A small protein that is to sit on this target, a transcriptional regulator from the bacterium Terasakiella, has to satisfy several kinds of chemistry at once. The site combines an arginine-bearing loop near the start of the chain, greasy helical surfaces rich in methionine with a tryptophan among them, and a short polar loop that leads into a proline. A good binder must answer charge with charge, cover the greasy parts, and avoid crowding either.

Target sequence: MAQIERMRPPSHPGEALKAMVIDPRNIQVSELADAIEMSRKTVSQILNGKARMTPTTASKIARALNISPTPWVNMQTALDVYEAEQELRQWKPGKVWPEENTTA
Starting binder sequence: QNGYSPEEYEELLLEDEELIAMMKAKGLSDEEIKRVIRLMARVASRDKTPEEAQAFAHVVVKRYPTFKSMEAYLEKKLAQ

The two are predicted to dock like this:
């Protein structure tokens, strides 16, 4: 985005899920971990933004919570791209092809 | 502008076929669906990234069983 920068980085889907769904429903991390057959440590790390929410994990959580996995997977993807762009701030490709739709 | 406009968020949510299907399954008419999406877009434009807006919309539609309950919640959020 050449003219408009993001106002803030994308949210981590685990933290968003905790705030929007887990905490309001009073679901304990241990209960969720048991339900999806994952360790409490791993689930806690995801919900606290310290580990990625993989599509498999998002799907397990979504099934347990009777919600769609799609917006949470999309959120992780946006975060992954943002982090990659931060890593690549000083990197430039050896060649850039012009825009395909330019007629001039 | 401060990120996405309400109109851009409205477009984003209208393209979410799963979200639309959930509202239809709850009996919302096309007009009611447009109204709810417009309200969710206005809430989202205040403080949400596009990905957060999509997640927020799914949470609202899942949680509230009727058009009136969705509308009431969203209007309360906009008044805050």
């Amino acid at each position: 985005m050449a003219q408009i920068e993001r106002m803030r980085p994308p949210s981590h889907p685990g933290e968003a899920l905790k705030a929007m769904v887990i905490d309001p429903r009073n679901i304990q991390v241990s209960e969720l971990a048991d339900a999806i057959e994952m360790s409490r440590k791993t689930v806690s790390q995801i919900l606290n933004g310290k580990a990625r929410m993989t599509p498999t994990t998002a799907s397990k959580i979504a099934r347990a919570l009777n919600i769609s996995p799609t917006p949470w997977v999309n959120m992780q993807t946006a975060l992954d791209v943002y982090e990659a762009e931060q890593e690549l701030r000083q990197w430039k490709p050896g060649k850039v092809w012009p825009e395909e739709n330019t007629t001039a | 502008q401060n990120g996405y406009s309400p109109e851009e968020y409205e477009e984003l949510l209208l393209e979410d076929e799963e979200l639309i299907a959930m509202m239809k399954a709850k009996g919302l008419s096309d007009e009611e669906i447009k109204r709810v999406i417009r309200l969710m877009a206005r809430v989202a434009s205040r403080d949400k990234t596009p990905e957060e807006a999509q997640a927020f919309a799914h949470v609202v539609v899942k949680r509230y069983p009727t058009f009136k309950s969705m509308e009431a919640y969203l209007e309360k959020k906009l008044a805050q």

The effects on binding reported here come from a computational interface score and the structures are modelled too; nothing has been measured in an experiment.

The starting binder is an 80-residue helical protein, and most of its contacts come from its fourth helix. There, binder Glu51 and Glu52 form salt bridges with target Arg6 and Arg8, Ala55 and Val59 lie against target Trp72, and His58 meets target Pro71. Each candidate below carries one substitution and is compared with the reference, meaning the best design so far.

The first candidate is Arg35Glu, on the binder's third helix. It is expected to make little difference, so the starting design remains the reference. Neither the arginine nor the glutamate has a steady contact with the target. Reversing a charge probably matters little where the side chain has no partner.

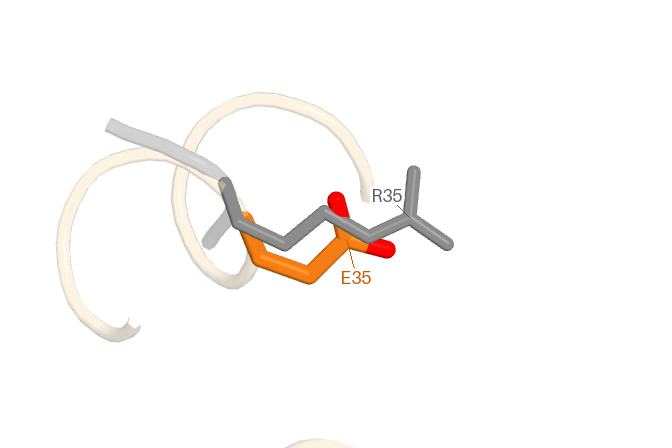
Close-up of Arg35Glu, with the old side chain in gray and the new one in orange; target residues are blue in these views, but none is close enough to be drawn here. Throughout, dashed lines are the polar contacts of just the one model drawn; some don't hold up in repeat predictions, and the text doesn't count them.

Next comes Lys62Glu, near the end of the fourth helix. It is expected to help greatly and becomes the new reference. The lysine lies against target Asn66 and hydrogen-bonds to its backbone. The glutamate moves to the neighboring residues, resting on Ile67 and hydrogen-bonding to the backbone of Ser68. One hydrogen bond replaces another, so a plausible inference is that removing the lysine's positive charge is part of the benefit.

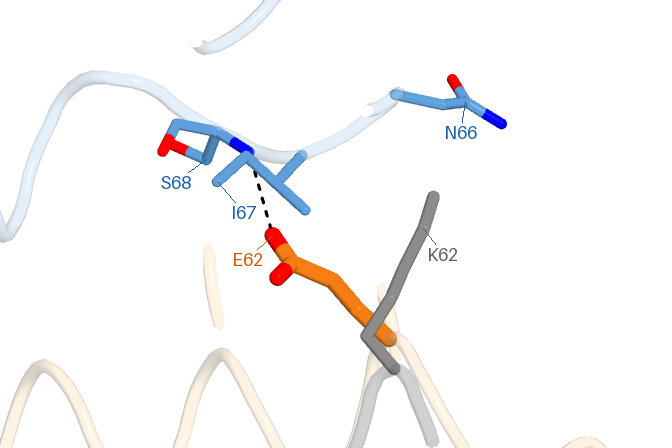
Close-up of Lys62Glu beside target residues Asn66, Ile67 and Ser68.

Ala55Phe changes a small residue in the middle of the fourth helix, and it is expected to hurt greatly. The reference keeps its alanine, which sits against target Trp72. With phenylalanine the model gives no trustworthy placement of the binder, so the new contacts cannot be read. The likely problem is size: a large ring is being put where a methyl group already fits closely.

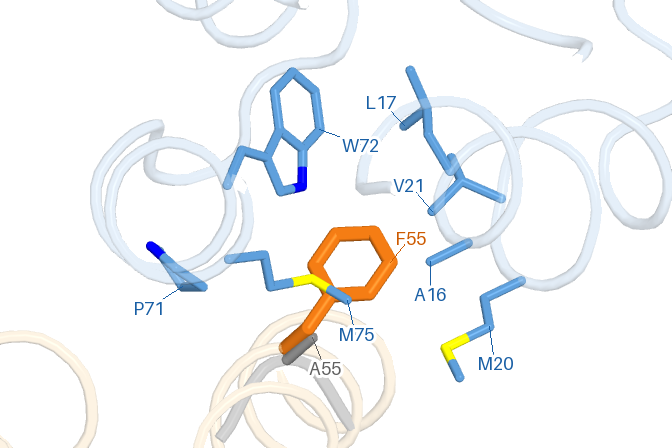
Close-up of Ala55Phe among target residues Ala16, Leu17, Met20, Val21, Pro71, Trp72 and Met75.

Glu62Val returns to the position just changed, and it is expected to leave binding about where it was. Glu62 stays in the reference. Valine still covers target Ile67 but gives up the hydrogen bond to the Ser68 backbone. Elsewhere, binder Tyr4 gains contact with target Met7, and Glu52 with Met75. The greasy contact with Ile67 may offset the lost hydrogen bond, though those distant gains could contribute as well.

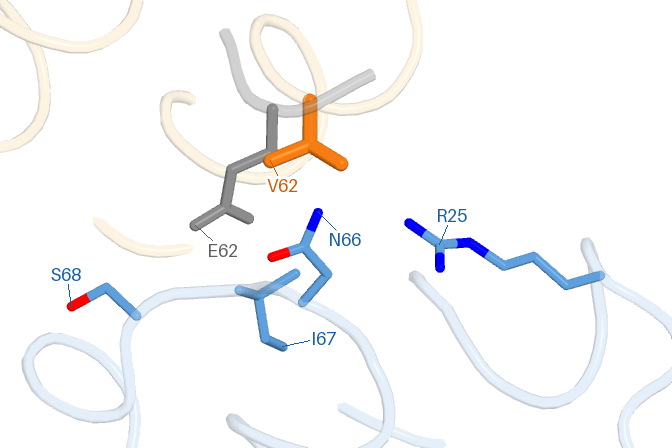
Close-up of Glu62Val near target residues Arg25, Asn66, Ile67 and Ser68.

His58Tyr, also on the fourth helix, is expected to help greatly, and it joins Glu62 in the new reference. The histidine touches target Pro71 alone, whereas the tyrosine reaches both Pro71 and Ser68. A larger aromatic side chain probably suits this spot because it can cover the proline and still extend to the polar residue nearby.

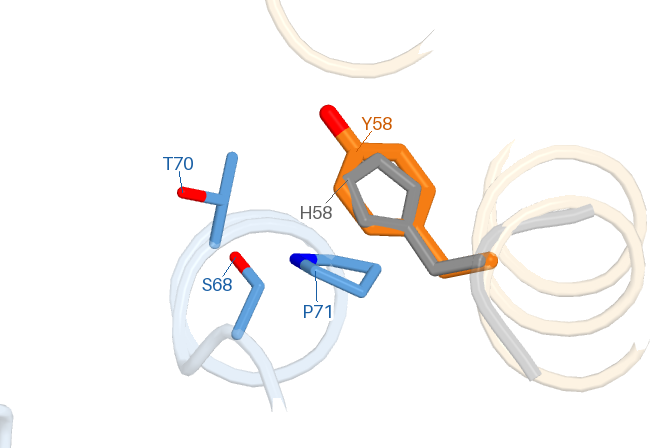
Close-up of His58Tyr beside target residues Ser68, Thr70 and Pro71.

Gln54Ala trims a polar side chain one turn earlier on the same helix. Little change is expected, and the reference keeps Gln54. The glutamine hydrogen-bonds to target Asn74; the alanine loses that bond and has only a marginal contact with Pro71. The bond therefore seems to contribute little overall, perhaps because a polar side chain can be satisfied by water instead.

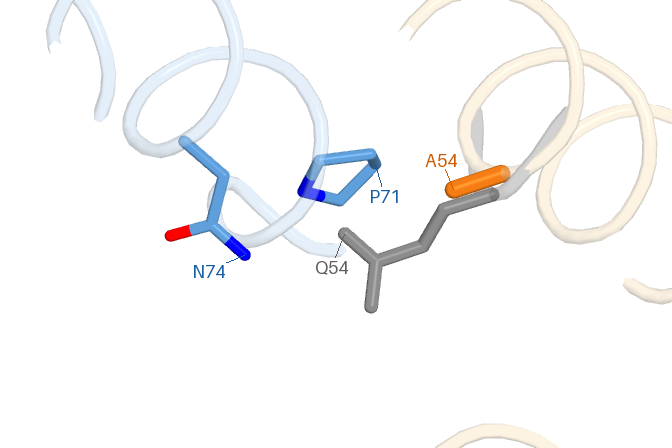
Close-up of Gln54Ala with target residues Pro71 and Asn74.

Tyr58Asp tests the newly placed tyrosine, and it is expected to hurt greatly. Tyr58 therefore stays. In the reference it covers target Ser68 and Pro71, while the aspartate version has no reliable modelled pose from which to read contacts. The probable reason is that a short, charged side chain cannot supply the aromatic surface that meets the proline.

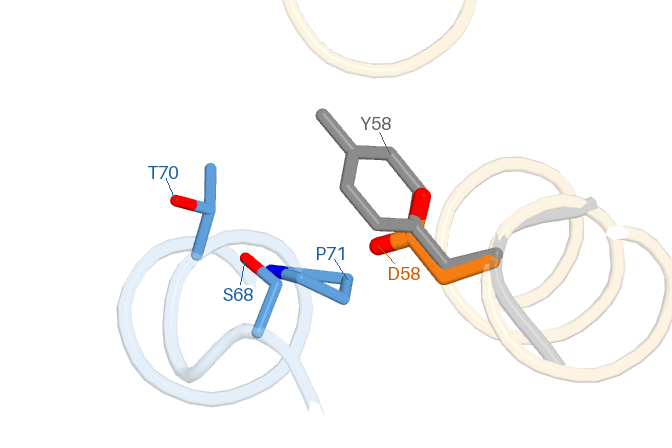
Close-up of Tyr58Asp, laid onto the earlier design's pose, with target residues Ser68, Thr70 and Pro71.

Phe56Glu swaps a greasy residue for an acidic one on the fourth helix, and it is expected to hurt. The reference retains Phe56. The contacts alone do not explain this: the phenylalanine only grazes target Met20, while the glutamate rests on it more fully, and binder Gln54 even gains contact with Pro71. A tentative inference is that a charged group is a poor neighbor for a greasy methionine.

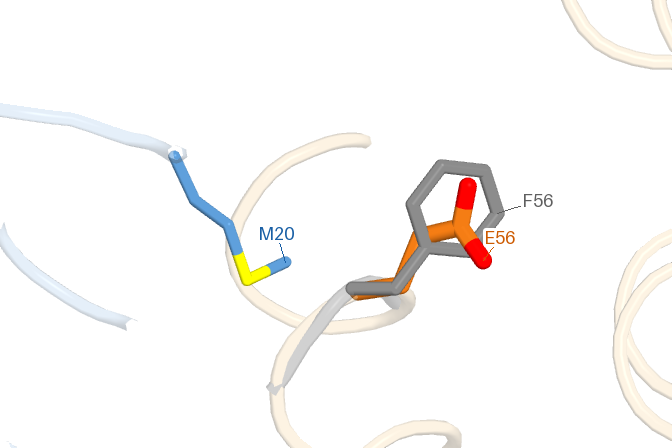
Close-up of Phe56Glu beside target residue Met20.

Thr49Tyr lies in the loop just before the fourth helix. It is expected to help, and it enters the reference alongside Tyr58 and Glu62. The threonine touches only target Arg8. The tyrosine spreads over Ile4, Arg6, Arg8 and Pro10, and its side chain hydrogen-bonds to the backbone of Met7 and Arg8. Binder Tyr4 also gains contacts with Met1 and the Ala2 backbone, and Glu52 gains a hydrogen bond to the Ser11 backbone. The tyrosine's size and mix of greasy and polar character probably suit this varied loop.

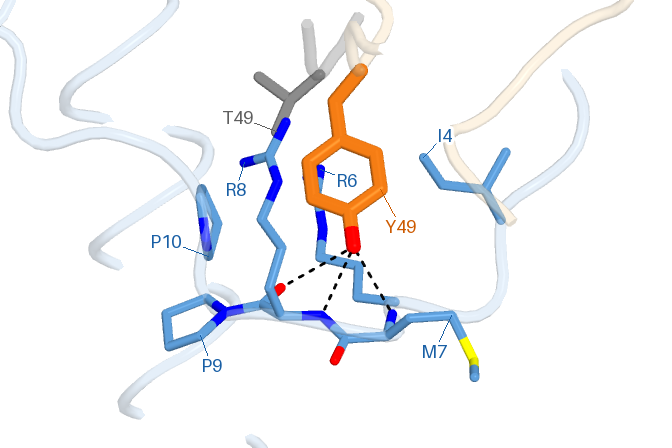
Close-up of Thr49Tyr among target residues Ile4, Arg6, Met7, Arg8, Pro9 and Pro10.

Glu51His replaces an acid at the start of the fourth helix, and it is expected to hurt greatly. Glu51 remains in the reference, where it forms a salt bridge with target Arg6 and lies against Met75 and Ala78. Histidine keeps the Ala78 contact and adds Asn74, but loses the salt bridge and Met75. Binder Tyr4 also loses its contacts with Met1, Ala2 and Ile4. The missing negative charge opposite Arg6 is the likeliest cause.

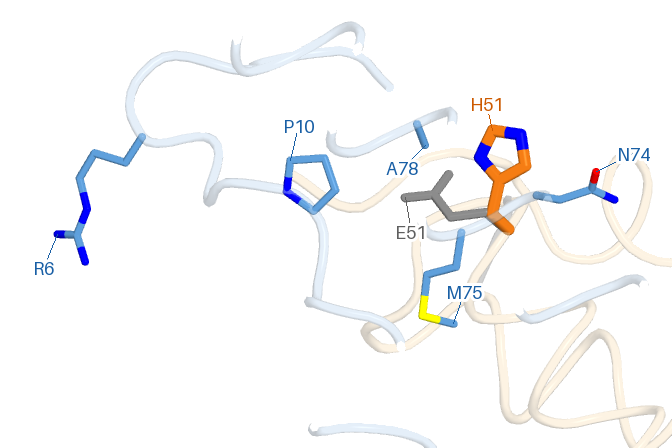
Close-up of Glu51His near target residues Arg6, Pro10, Asn74, Met75 and Ala78.

Leu12Ile, on the first helix, is expected to change almost nothing, and the reference keeps Leu12. Both side chains rest on target Met1. The two are equally greasy and the same size, differing only in where they branch, so a similar result is unsurprising.

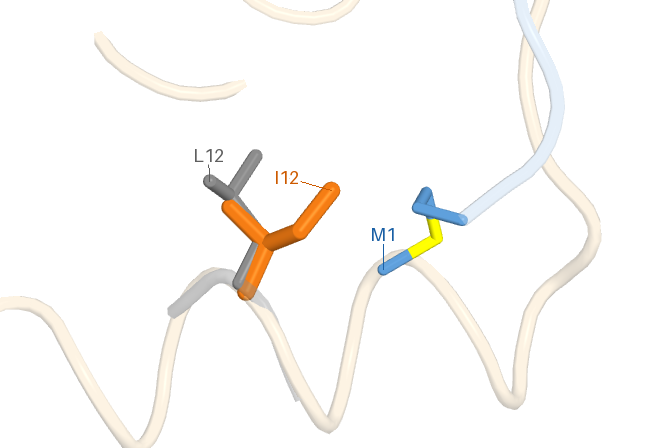
Close-up of Leu12Ile beside target residue Met1.

Glu51Arg reverses the charge at the position where histidine has been tried, and it is expected to hurt greatly. The glutamate stays. The model offers no dependable pose for the arginine version, so its contacts remain unknown. In the reference this position faces target Arg6, and a second positive charge there would probably repel rather than attract.

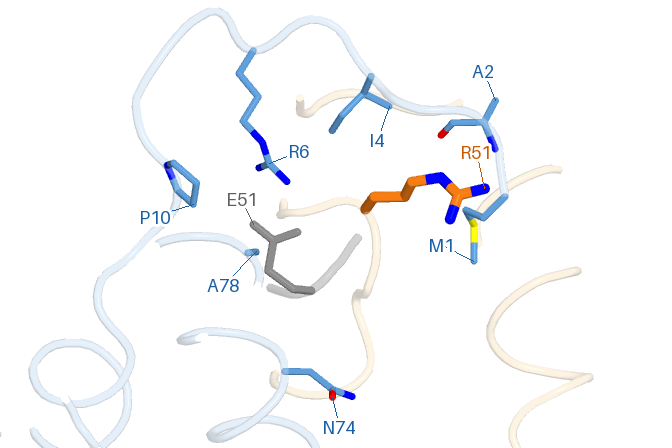
Close-up of Glu51Arg, laid onto the earlier design's pose, with target residues Met1, Ala2, Ile4, Arg6, Pro10, Asn74 and Ala78.

Gln54His revisits a position already tried as alanine, and again little change is expected. Gln54 remains in the reference, touching target Pro71 and hydrogen-bonding to Asn74. Histidine keeps both interactions and adds contact with Thr70 as well as closer contact with Asn74. The extra contact brings no clear predicted gain, which fits a position that is tolerant rather than decisive.

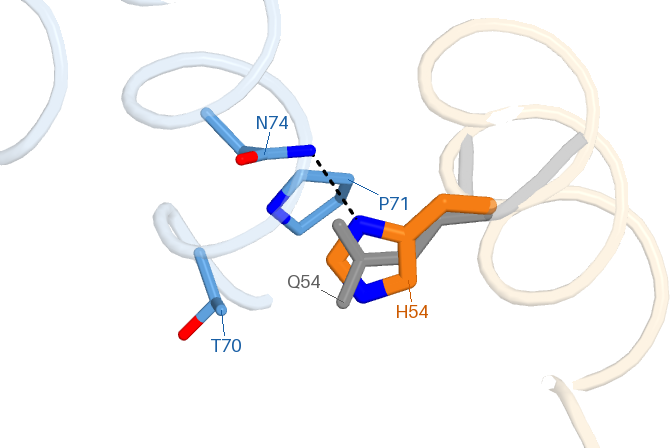
Close-up of Gln54His with target residues Thr70, Pro71 and Asn74.

Glu52Leu exchanges the second acid of the fourth helix for a greasy residue, and it is expected to hurt. The reference keeps Glu52, which forms a salt bridge with target Arg8 and hydrogen-bonds to Ser11, through both its side chain and its backbone. Leucine has only slight contact with Ser11, Ala16, Met20 and Met75, and binder Tyr49 loses Pro10. Leucine is of similar size but has no charge or polar group to offer Arg8 and Ser11, which probably accounts for the loss.

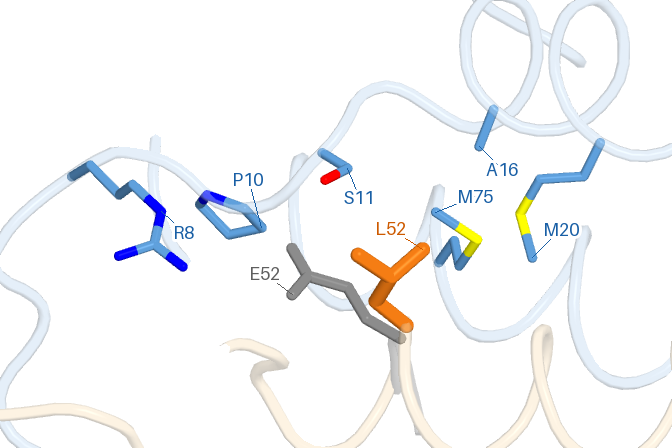
Close-up of Glu52Leu among target residues Arg8, Pro10, Ser11, Ala16, Met20 and Met75.

Glu62Asn puts a neutral polar residue near the end of the fourth helix, and it is expected to perform about the same. Glu62 is retained. Asparagine has only light contact with target Asn66 and Ile67 and loses the hydrogen bond to the Ser68 backbone, while binder Asn2 gains one to the backbone of target Glu5. As glutamate, valine and asparagine all come out alike, the shared feature that may matter is the absence of lysine's positive charge.

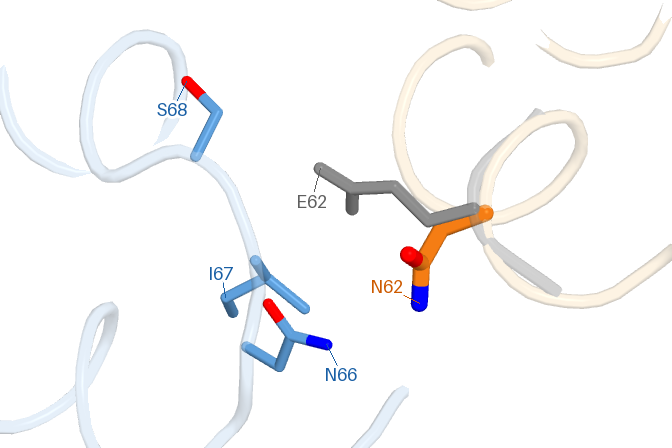
Close-up of Glu62Asn beside target residues Asn66, Ile67 and Ser68.

Gln1Val alters the binder's first residue, in a flexible-looking stretch of loop, and no real change is expected. The reference keeps Gln1. The glutamine grazes target Met7, and the valine has no steady contact. Losing so slight a touch probably costs little.

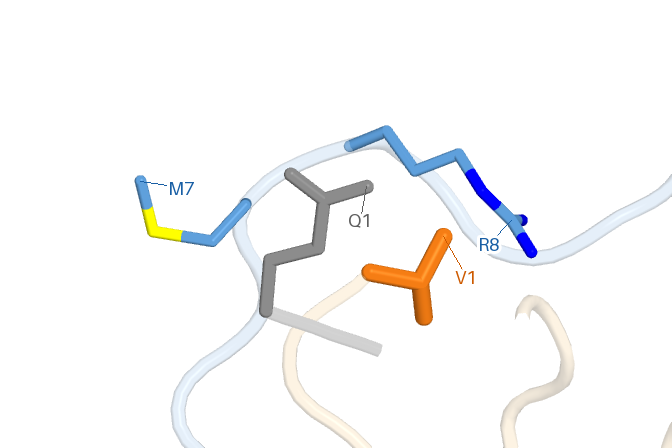
Close-up of Gln1Val near target residues Met7 and Arg8.

Tyr49Gly removes the side chain of the loop tyrosine, and it is expected to hurt. Tyr49 stays. All its contacts with target Ile4, Arg6, Met7, Arg8 and Pro10 disappear. Binder Tyr4 loses Met1 and the Ala2 backbone, and Glu52 gives up its salt bridge with Arg8 while gaining Met20 and Met75. Glycine has no side chain with which to cover the loop, the probable root of the loss.

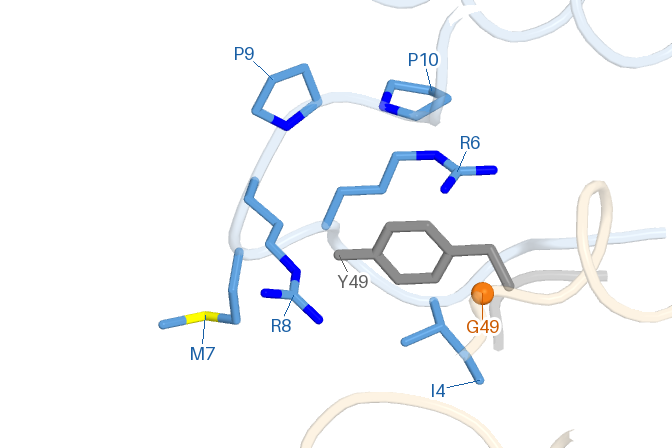
Close-up of Tyr49Gly among target residues Ile4, Arg6, Met7, Arg8, Pro9 and Pro10.

Glu52Arg reverses the charge at the position tried as leucine, and it is expected to hurt greatly. Glu52 remains in the reference. Arginine still touches and hydrogen-bonds to target Ser11, but the salt bridge with Arg8 is gone. Binder Glu51 gains contacts with Pro10 and Ser11, while Asp47 loses its backbone hydrogen bond to Arg8 and Tyr49 loses Ile4 and Arg6. Placing like charges near each other is the likely fault.

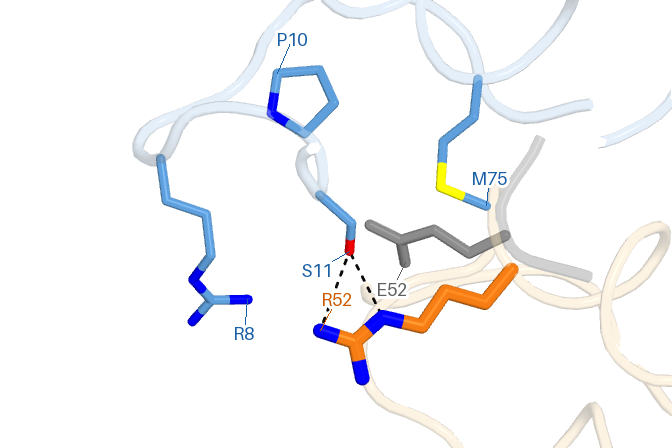
Close-up of Glu52Arg near target residues Arg8, Pro10, Ser11 and Met75.

Tyr49Ser gives the loop position a small polar side chain, and it is expected to hurt. The reference keeps its tyrosine. Serine makes no steady contact with the target. Binder Tyr4 loses the Ala2 backbone, and both Asp47 and Glu52 lose their links to Arg8, although Ala55 gains Met20. A hydroxyl group alone, without the aromatic ring, is probably too small to cover this loop.

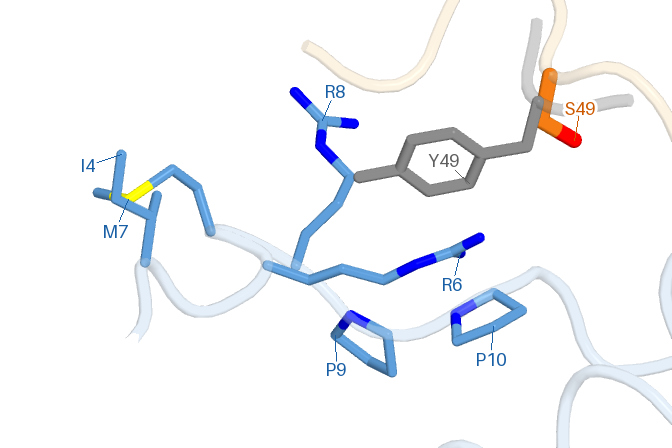
Close-up of Tyr49Ser among target residues Ile4, Arg6, Met7, Arg8, Pro9 and Pro10.

The overall best is therefore the starting design with Thr49Tyr/His58Tyr/Lys62Glu, predicted to bind far better than the start and modelled with a confident interface.

Final binder sequence: QNGYSPEEYEELLLEDEELIAMMKAKGLSDEEIKRVIRLMARVASRDKYPEEAQAFAYVVVERYPTFKSMEAYLEKKLAQ

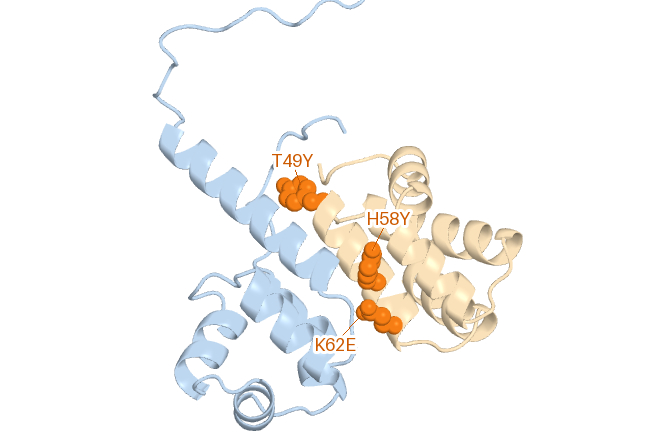
The whole final complex, with the target in pale blue, the binder in pale orange, and the side chains that differ from the start, Tyr49, Tyr58 and Glu62, as orange spheres.

Taken together, the predictions favor a binder that presents two acids to the target's arginine loop. Binder position 51 should carry glutamate opposite Arg6, and position 52 glutamate opposite Arg8 and Ser11. Arginine is strongly disfavored at both, histidine does equally badly at 51, and leucine costs something at 52. Position 49 wants a tyrosine to cover the same loop; glycine and serine are too small, although their effects also come with losses at neighboring contacts.

Around the target's Pro71, position 58 favors tyrosine over histidine and, by a wide margin, over aspartate. Position 55 should stay small, since phenylalanine in place of alanine against Trp72 is strongly disfavored. Position 56 favors phenylalanine over glutamate near Met20, though the contacts leave the reason uncertain.

At position 62 the main advice is to avoid lysine: glutamate, valine and asparagine are predicted to serve about equally well. Position 54 tolerates glutamine, alanine or histidine, and position 12 accepts leucine or isoleucine against Met1. Positions 1 and 35 have little or no contact with the target, and the single substitution tried at each is predicted to matter little. The predictions thus reward matching charge to the arginines and aromatic surface to the loop and proline, while warning against positive charge beside the arginines and bulk beside the tryptophan.